A nanobody against an Amycolatopsis YcaO domain-containing protein

The target is a YcaO domain-containing protein from Amycolatopsis, and the sequence used may be just one domain of it. The site is a helix, together with its flanking loops and a loop from later in the chain.

The target sequence is MYMTTVALAATEGAPQRRLDSNLVVDLLWALAAPELGIQHLRVVTGPGRIRLVVFSVAADARSGALAGKSLCENAIRSAPQLRGWYVEPGAADRPVARSD

The starting nanobody is EVQLQASGGGLVQPGGSLRLSCAASGITLSNALSSWYRQAPGKQREVVATISKGGYTDYQDSVEGRFTISRDMAKNTVYLQMNSLKPEDTAVYFCNALYYPRGYRDYWGQGTQVTVSS

This is the structural model for those sequences.
Amino acid sequence: MYMTTVALAATEGAPQRRLDSNLVVDLLWALAAPELGIQHLRVVTGPGRIRLVVFSVAADARSGALAGKSLCENAIRSAPQLRGWYVEPGAADRPVARSD
Amino acid sequence: EVQLQASGGGLVQPGGSLRLSCAASGITLSNALSSWYRQAPGKQREVVATISKGGYTDYQDSVEGRFTISRDMAKNTVYLQMNSLKPEDTAVYFCNALYYPRGYRDYWGQGTQVTVSS
Repeated sequence: MYMTTVALAATEGAPQRRLDSNLVVDLLWALAAPELGIQHLRVVTGPGRIRLVVFSVAADARSGALAGKSLCENAIRSAPQLRGWYVEPGAADRPVARSD
Repeated sequence: EVQLQASGGGLVQPGGSLRLSCAASGITLSNALSSWYRQAPGKQREVVATISKGGYTDYQDSVEGRFTISRDMAKNTVYLQMNSLKPEDTAVYFCNALYYPRGYRDYWGQGTQVTVSS
């Protein structure tokens, strides 16, 4: 199991209210494709910023990092509640392999 | 068969109030993320209020403080209380349920017209 982080930022020029972190967790779970292998999500929100810790079952670290990024990019595309947000380029931390 | 039935629209004067209802059958709203959308003539459909499976809410900036989304689990119904209505709120309102667990199924109700005019 891999632990990775993903950061989302609000688009410049529009003040963004802080989203409720639990609403974001629920939304992401509703949109998580089973093949991404996501096991756990932790979300911390602030004004104009969302940080996620994503735990996934993946074949390697690259696949683990892509699972979190893919979830967030799909959610931004699919959920109007996340309009005006984007995945920060290069924001994913190096995945850490975890024993099950 | 899943059905969402939206109702409660009508004509009101500016400053008035309406409560929209969306009764669900075929799914249990405690397992859904529910939203109200609206579409004004010539505009794209937009989300105005959301209540998550866990009961957490979010609102479009233009309606925050005036609109309240809520649920009655015993009636399997989601509501939108709309206060201090403005002409800009004139639209067809739709309820939506994004069903949980992960099936990527969402369901839409038929629209109910809200018109704010003197």

Residues are numbered sequentially along each chain, not by an antibody scheme, and mutations are always in the nanobody. Every structure and effect here is computed, by comparing predicted interfaces, and none is measured.

At the start, CDR2 lies against target Asp20, Asn22, Leu23 and Asp26, while nanobody Asp58 and Asp61 form salt bridges with target Arg17. CDR3 covers the hydrophobic end of the helix, around Ala30 and Leu31. Nanobody Ser35 and Thr50 hydrogen-bond to target Gln81, and framework Tyr37 and Val47 rest against target Pro80. This design is the first running best.

The first design combines Gly54 to Ala, Leu98 to Phe, Tyr100 to Glu and Arg102 to His, and predicted affinity is far lower. The complex cannot be modelled reliably, so there are no new contacts to read. Tyr100 had lain against target Trp29 and Ala30, and a carboxylate seems a poor replacement there, but any of the four mutations could contribute.

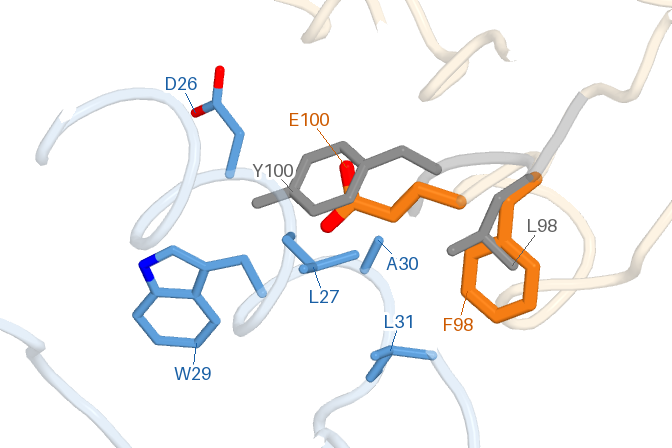
Leu98 to Phe and Tyr100 to Glu, overlaid on the earlier pose near target Trp29, Ala30 and Leu31, with old side chains gray, new ones orange and target residues blue. Dashes in these pictures mark polar contacts in a single prediction; some don't hold up in repeat predictions, and the text doesn't count them.

Tyr59 to Ile with Leu98 to Gly is predicted to diminish binding, and the placement is uncertain. Tyr59 bonded to target Arg17 through its backbone, which isoleucine could also supply. That makes the likelier cause the loss of the leucine side chain covering target Ala30 and Leu31.

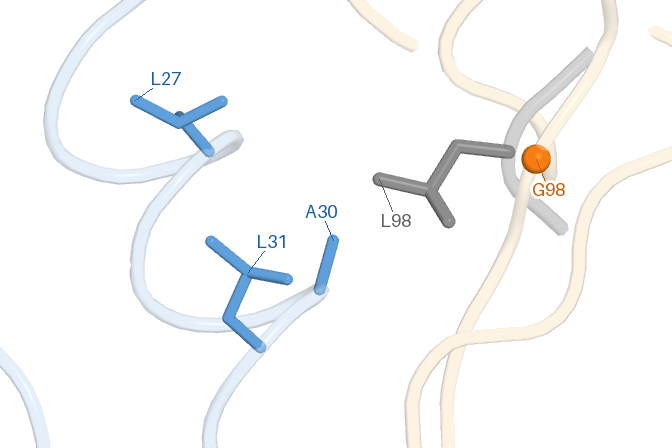
Leu98 to Gly, beside target Leu27, Ala30 and Leu31.

With Ser35 to Gly and Tyr56 to Phe, predicted affinity falls sharply, and no dependable pose emerges. Each mutation removes a hydroxyl. That of Ser35 in CDR1 bonded to target Gln81, whereas Tyr56 in CDR2 mainly offered its ring to target Asp20, Asn22 and Leu23.

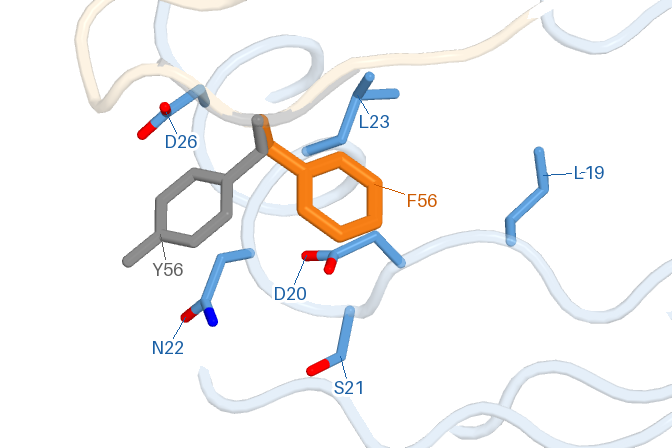
Tyr56 to Phe, overlaid on the earlier pose near target Asp20, Asn22 and Leu23.

Asp58 to Ser, alone, is predicted to boost binding greatly. The aspartate paired with target Arg17, while the serine hydrogen-bonds to Gln16 and sits against Leu23. The neighbours adjust too. Nanobody Val47, Thr50 and Gln60 gain contact with target Gln81, Leu23 and Pro15 respectively. Asp61 gives up its salt bridge to target Arg17, Tyr59 loses its backbone bond to that residue, and Leu98 eases off target Ala30. A small neutral side chain probably lets CDR2 settle against the leucine better than a charged one does, which would outweigh the lost ion pairs. This becomes the running best.

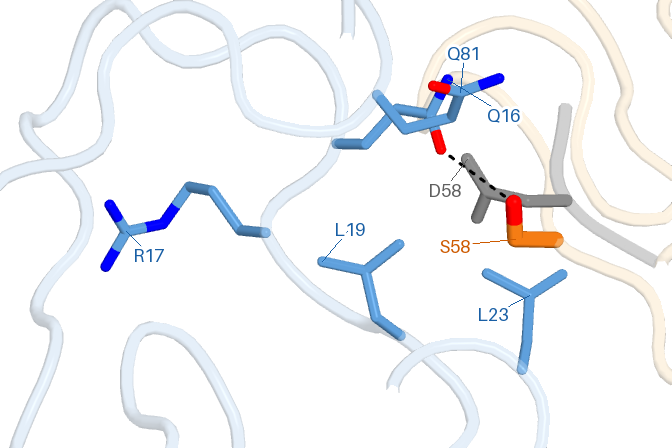
Asp58 to Ser, among target Gln16, Arg17 and Leu23.

Tyr56 to Phe by itself leaves predicted affinity about the same, and is not kept. The ring still meets target Asp20, Asn22 and Leu23, so the hydroxyl looks dispensable. Nanobody Leu98 regains target Ala30, and Asp61 loses a bond to the backbone of target Arg17. This points to Ser35 to Gly as the cause of the earlier drop, although the background has since changed.

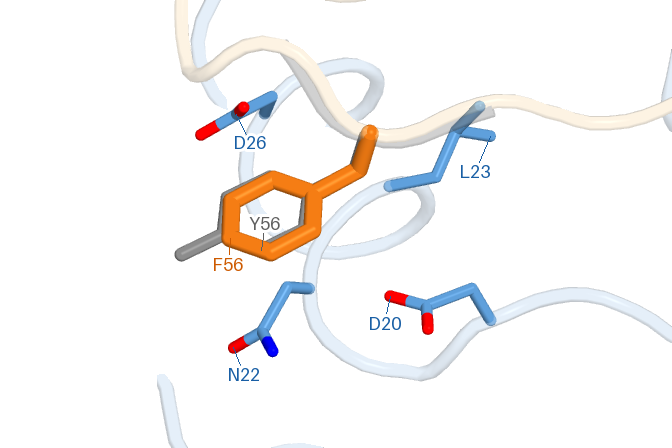
Tyr56 to Phe, against target Asp20, Asn22 and Leu23.

Gly54 to Glu with Thr57 to Glu gives a much lower predicted affinity. The backbone hydrogen bond from Gly54 to target Asp26 disappears, and Glu54 only grazes that residue. Position 57 stays at the fringe of target Asp20 and Leu23, and nanobody Asp61 loses its bond to the target Arg17 backbone. Each new carboxylate lies near a target aspartate, so repulsion is a reasonable explanation.

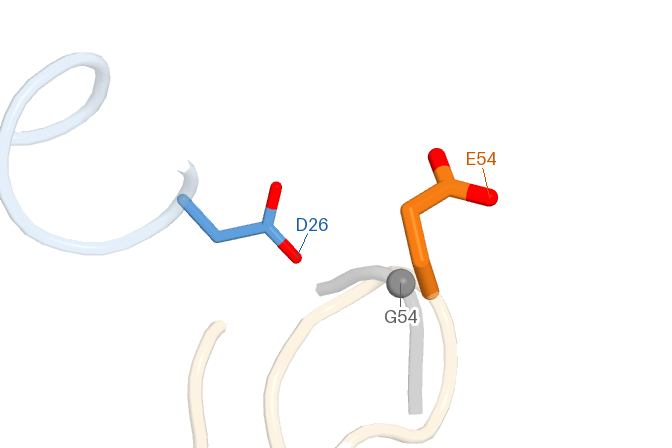
Gly54 to Glu, next to target Asp26.

Leu33 to Met with Tyr104 to Ser makes no real difference to predicted binding, and the running best stands. The methionine keeps CDR1's contact with target Leu27 and also reaches Asp26. In CDR3, the serine trades a ring contact with target Leu31 for a hydrogen bond to the Ala30 backbone. Either both mutations are tolerated or their effects cancel.

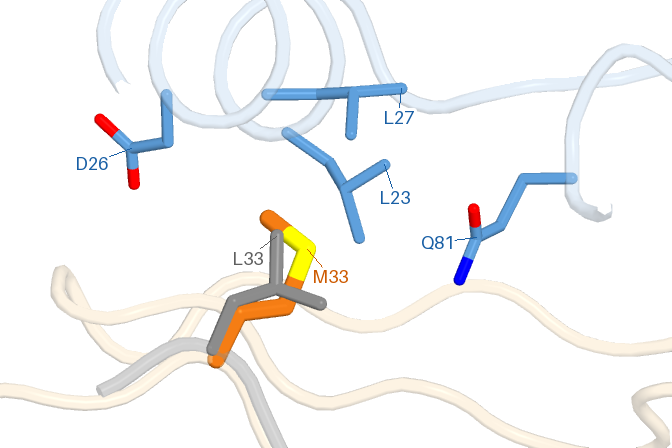
Leu33 to Met, near target Asp26 and Leu27.

Predicted affinity is essentially unchanged by Tyr59 to His, which is not kept. Either ring merely brushes target Gln16, so this side chain seems to have little to do at the interface.

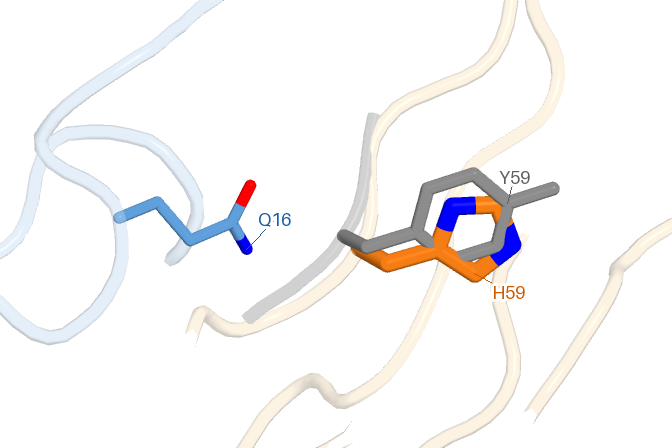
Tyr59 to His, beside target Gln16.

Together, Tyr56 to Phe, Tyr59 to Gly, Leu98 to Asp and Arg102 to Gly are predicted to diminish binding severely, with no trustworthy model of the complex. Phe56 was harmless alone, so suspicion falls on the others. Asp98 would put a charge beside target Ala30 and Leu31, Gly102 removes a contact with target Pro34, and the glycines may loosen their loops.

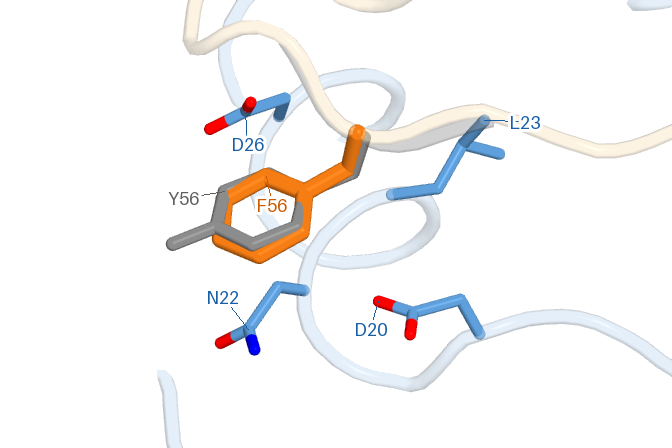
Tyr56 to Phe, overlaid on the earlier pose near target Asp20, Asn22 and Leu23.

The next design carries Ser35 to Leu, Ser52 to Arg, Tyr56 to Lys and Ser58 to Leu, and its predicted affinity is far lower. Its position on the target is unresolved. The serines had hydrogen-bonded to target Gln81, Asp26 and Gln16 respectively, and all become much bulkier while the ring over target Leu23 is removed. Crowding and lost bonds are both plausible.

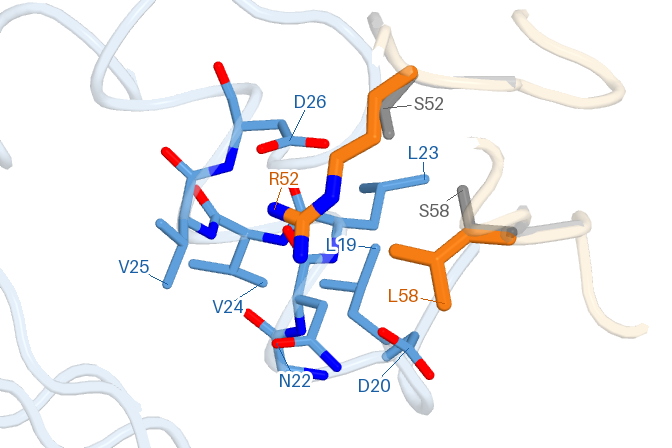
Ser58 to Leu and Ser52 to Arg, overlaid on the earlier pose near target Asp20, Leu23 and Asp26.

Ser35 to His is predicted to diminish binding. Histidine still hydrogen-bonds to target Gln81, but nanobody Leu33 loses target Leu27 and Val47 loses target Gln81. The larger ring seems to keep the bond at the price of holding its neighbours away from the surface.

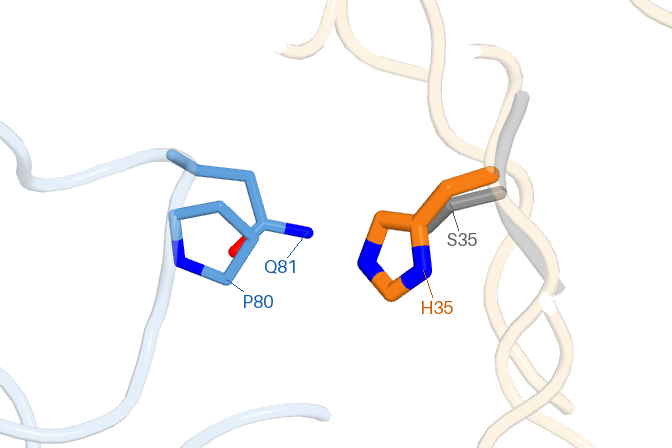
Ser35 to His, beside target Pro80 and Gln81.

For Tyr56 to Phe, Tyr59 to His, Leu98 to Trp and Tyr104 to Arg together, predicted affinity is higher. Phe56 and His59 keep the old contacts, and each was neutral alone. Where Leu98 only skimmed target Ala30 and Leu31, the tryptophan lies against Leu27, Leu31 and Ala79. Arg104 gives up the tyrosine's close contact with target Leu31 and lightly meets Ala30, Leu31 and Ser78, while framework Gln44 gains a hydrogen bond to target Arg83. Fuller coverage of the hydrophobic patch is an attractive explanation, though Trp98 is not tested alone. All four mutations enter the running best.

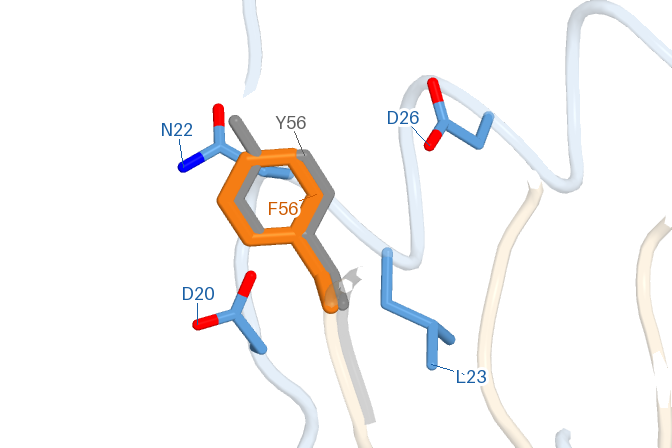
Tyr56 to Phe, with target Asp20, Asn22, Leu23 and Asp26.

Thr50 to Ser, Phe56 to Pro, Ser58 to Glu and Tyr100 to Asp bring a steep fall in predicted affinity, and the nanobody cannot be placed with confidence. Thr50, Phe56 and Ser58 all touched target Leu23, so that cluster is altered throughout, and position 58 is acidic again. Asp100 also brings a charge to target Ala30. The effects cannot be separated.

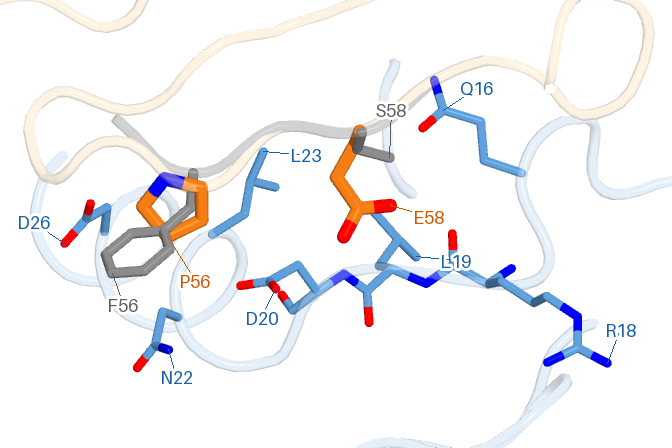
Ser58 to Glu and Phe56 to Pro, overlaid on the earlier pose near target Gln16, Asp20 and Leu23.

Gly54 to Arg with Trp98 to Phe is predicted to boost binding. In place of glycine's backbone bond, the arginine lies along target Asp26 and forms a salt bridge with it. Phe98 touches target Ala30 and gives up the tryptophan's wider reach, and nanobody Thr50 and Ser52 lose contact with target Leu23. The salt bridge is the likelier source of the gain, and it fits the drop seen with glutamate here, but neither mutation is isolated. Both are carried into the running best.

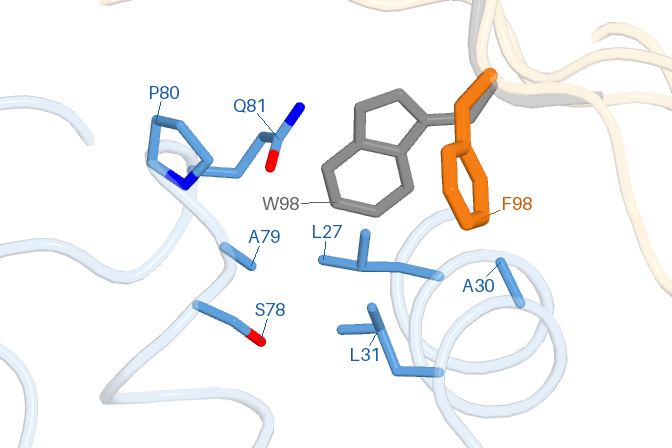
Trp98 to Phe, among target Leu27, Ala30, Leu31 and Ala79.

Arg54 to Ile with Tyr100 to Lys lowers predicted affinity greatly and leaves the binding mode undefined. Isoleucine cannot pair with target Asp26, and lysine replaces the ring over target Ala30 with a flexible, charged chain. Either could be costly.

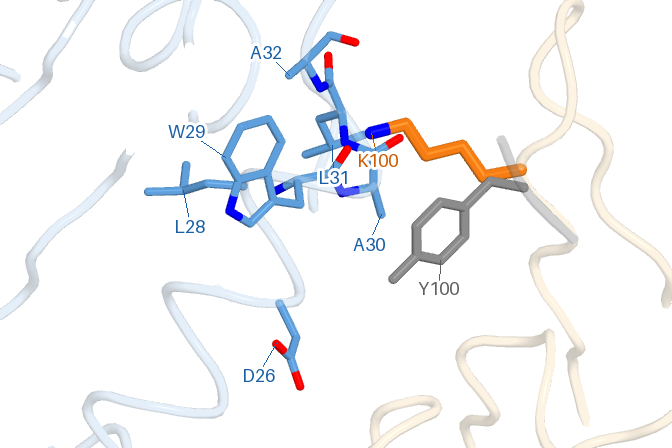
Tyr100 to Lys, overlaid on the earlier pose near target Trp29, Ala30 and Leu31.

Leu33 to Val, Ser35 to Asp, Ser52 to His and Thr57 to Ile are together predicted to diminish binding sharply, with no reliable pose. Ser35 and Thr57 make only glancing contact in the running best. Valine may fall short of target Leu27, however, and histidine may not fit where Ser52 bonds to target Asp26.

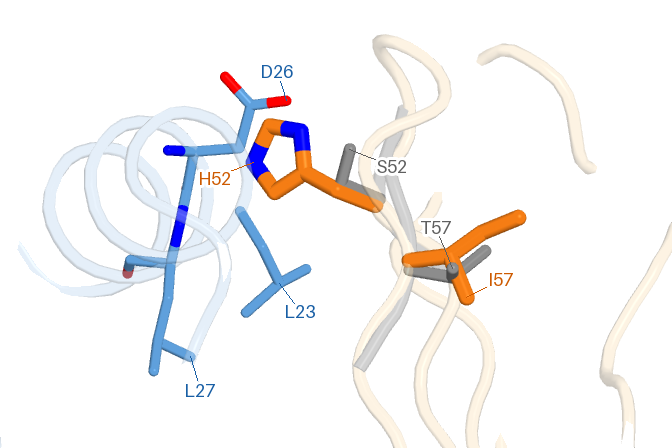
Ser52 to His and Thr57 to Ile, overlaid on the earlier pose near target Leu23, Asp26 and Leu27.

Thr57 to Phe has no appreciable effect on predicted affinity, and is not kept. The ring stays as peripheral to target Asp20 and Leu23 as the threonine was. Neighbouring Ser58 exchanges its contacts with target Gln16 and Leu23 for a bond to the Asp20 backbone, apparently an even trade.

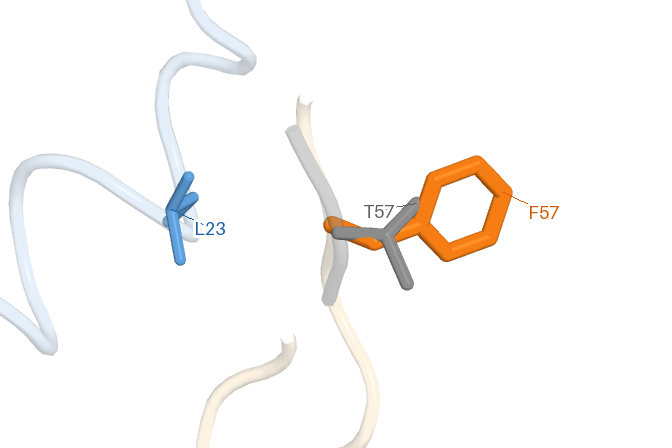
Thr57 to Phe, near target Leu23.

With Ser52 to Leu alone, predicted affinity is far lower, and the model finds no convincing placement. The serine sat close against target Asp26 and hydrogen-bonded to it. Leucine is larger and has no side-chain donor. Designs with arginine or histidine here also fell, so the position probably needs to be small as well as polar.

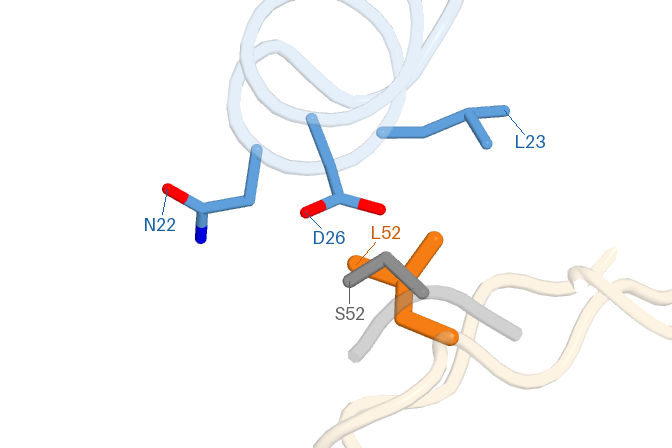
Ser52 to Leu, beside target Asn22, Leu23 and Asp26.

The best design overall differs from the start by Gly54 to Arg, Tyr56 to Phe, Asp58 to Ser, Tyr59 to His, Leu98 to Phe and Tyr104 to Arg. Its predicted affinity is far higher, and its interface is modelled with confidence.

Its sequence is EVQLQASGGGLVQPGGSLRLSCAASGITLSNALSSWYRQAPGKQREVVATISKRGFTSHQDSVEGRFTISRDMAKNTVYLQMNSLKPEDTAVYFCNAFYYPRGRRDYWGQGTQVTVSS

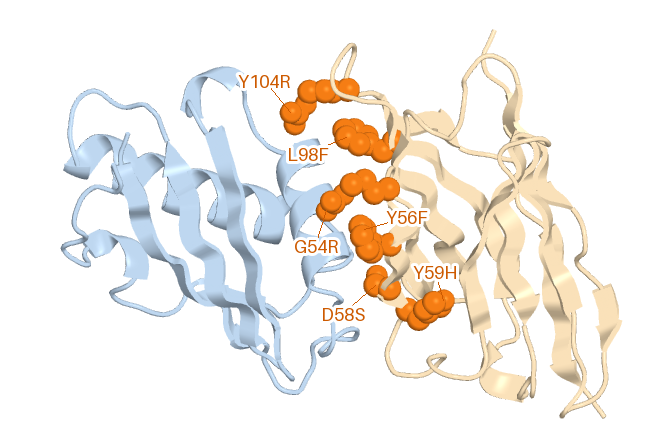
The whole final complex, with the target pale blue, the nanobody pale orange and the side chains that differ from the start as orange spheres.

Against this target, the predictions favor a CDR2 fitted closely to the helix. Target Asp26 is best served by a small hydrogen-bonding serine at nanobody position 52 and, on less direct evidence, an arginine at 54. Target Leu23 takes an aromatic ring at 56 and a small neutral serine at 58, the clearest single gain. Nanobody Gln60 and Asp61 hold the target loop from Pro15 to Arg17, while Tyr37, Val47 and Thr50 cover target Pro80 and Gln81, with serine preferred at nearby position 35.

Around target Leu27, Ala30 and Leu31, the predictions favor leucine or methionine at 33 and aromatic rings at 98 and 100, with Arg104 bonding to the target backbone at the helix end. Positions 57 and 59 can each accept a different side chain with little change. They disfavor bulk at 35 and 52 and acidic side chains at 54 and 58. Charge at 98 or 100 and glycine at 35 or 98 also look best avoided, though these appear only alongside other mutations.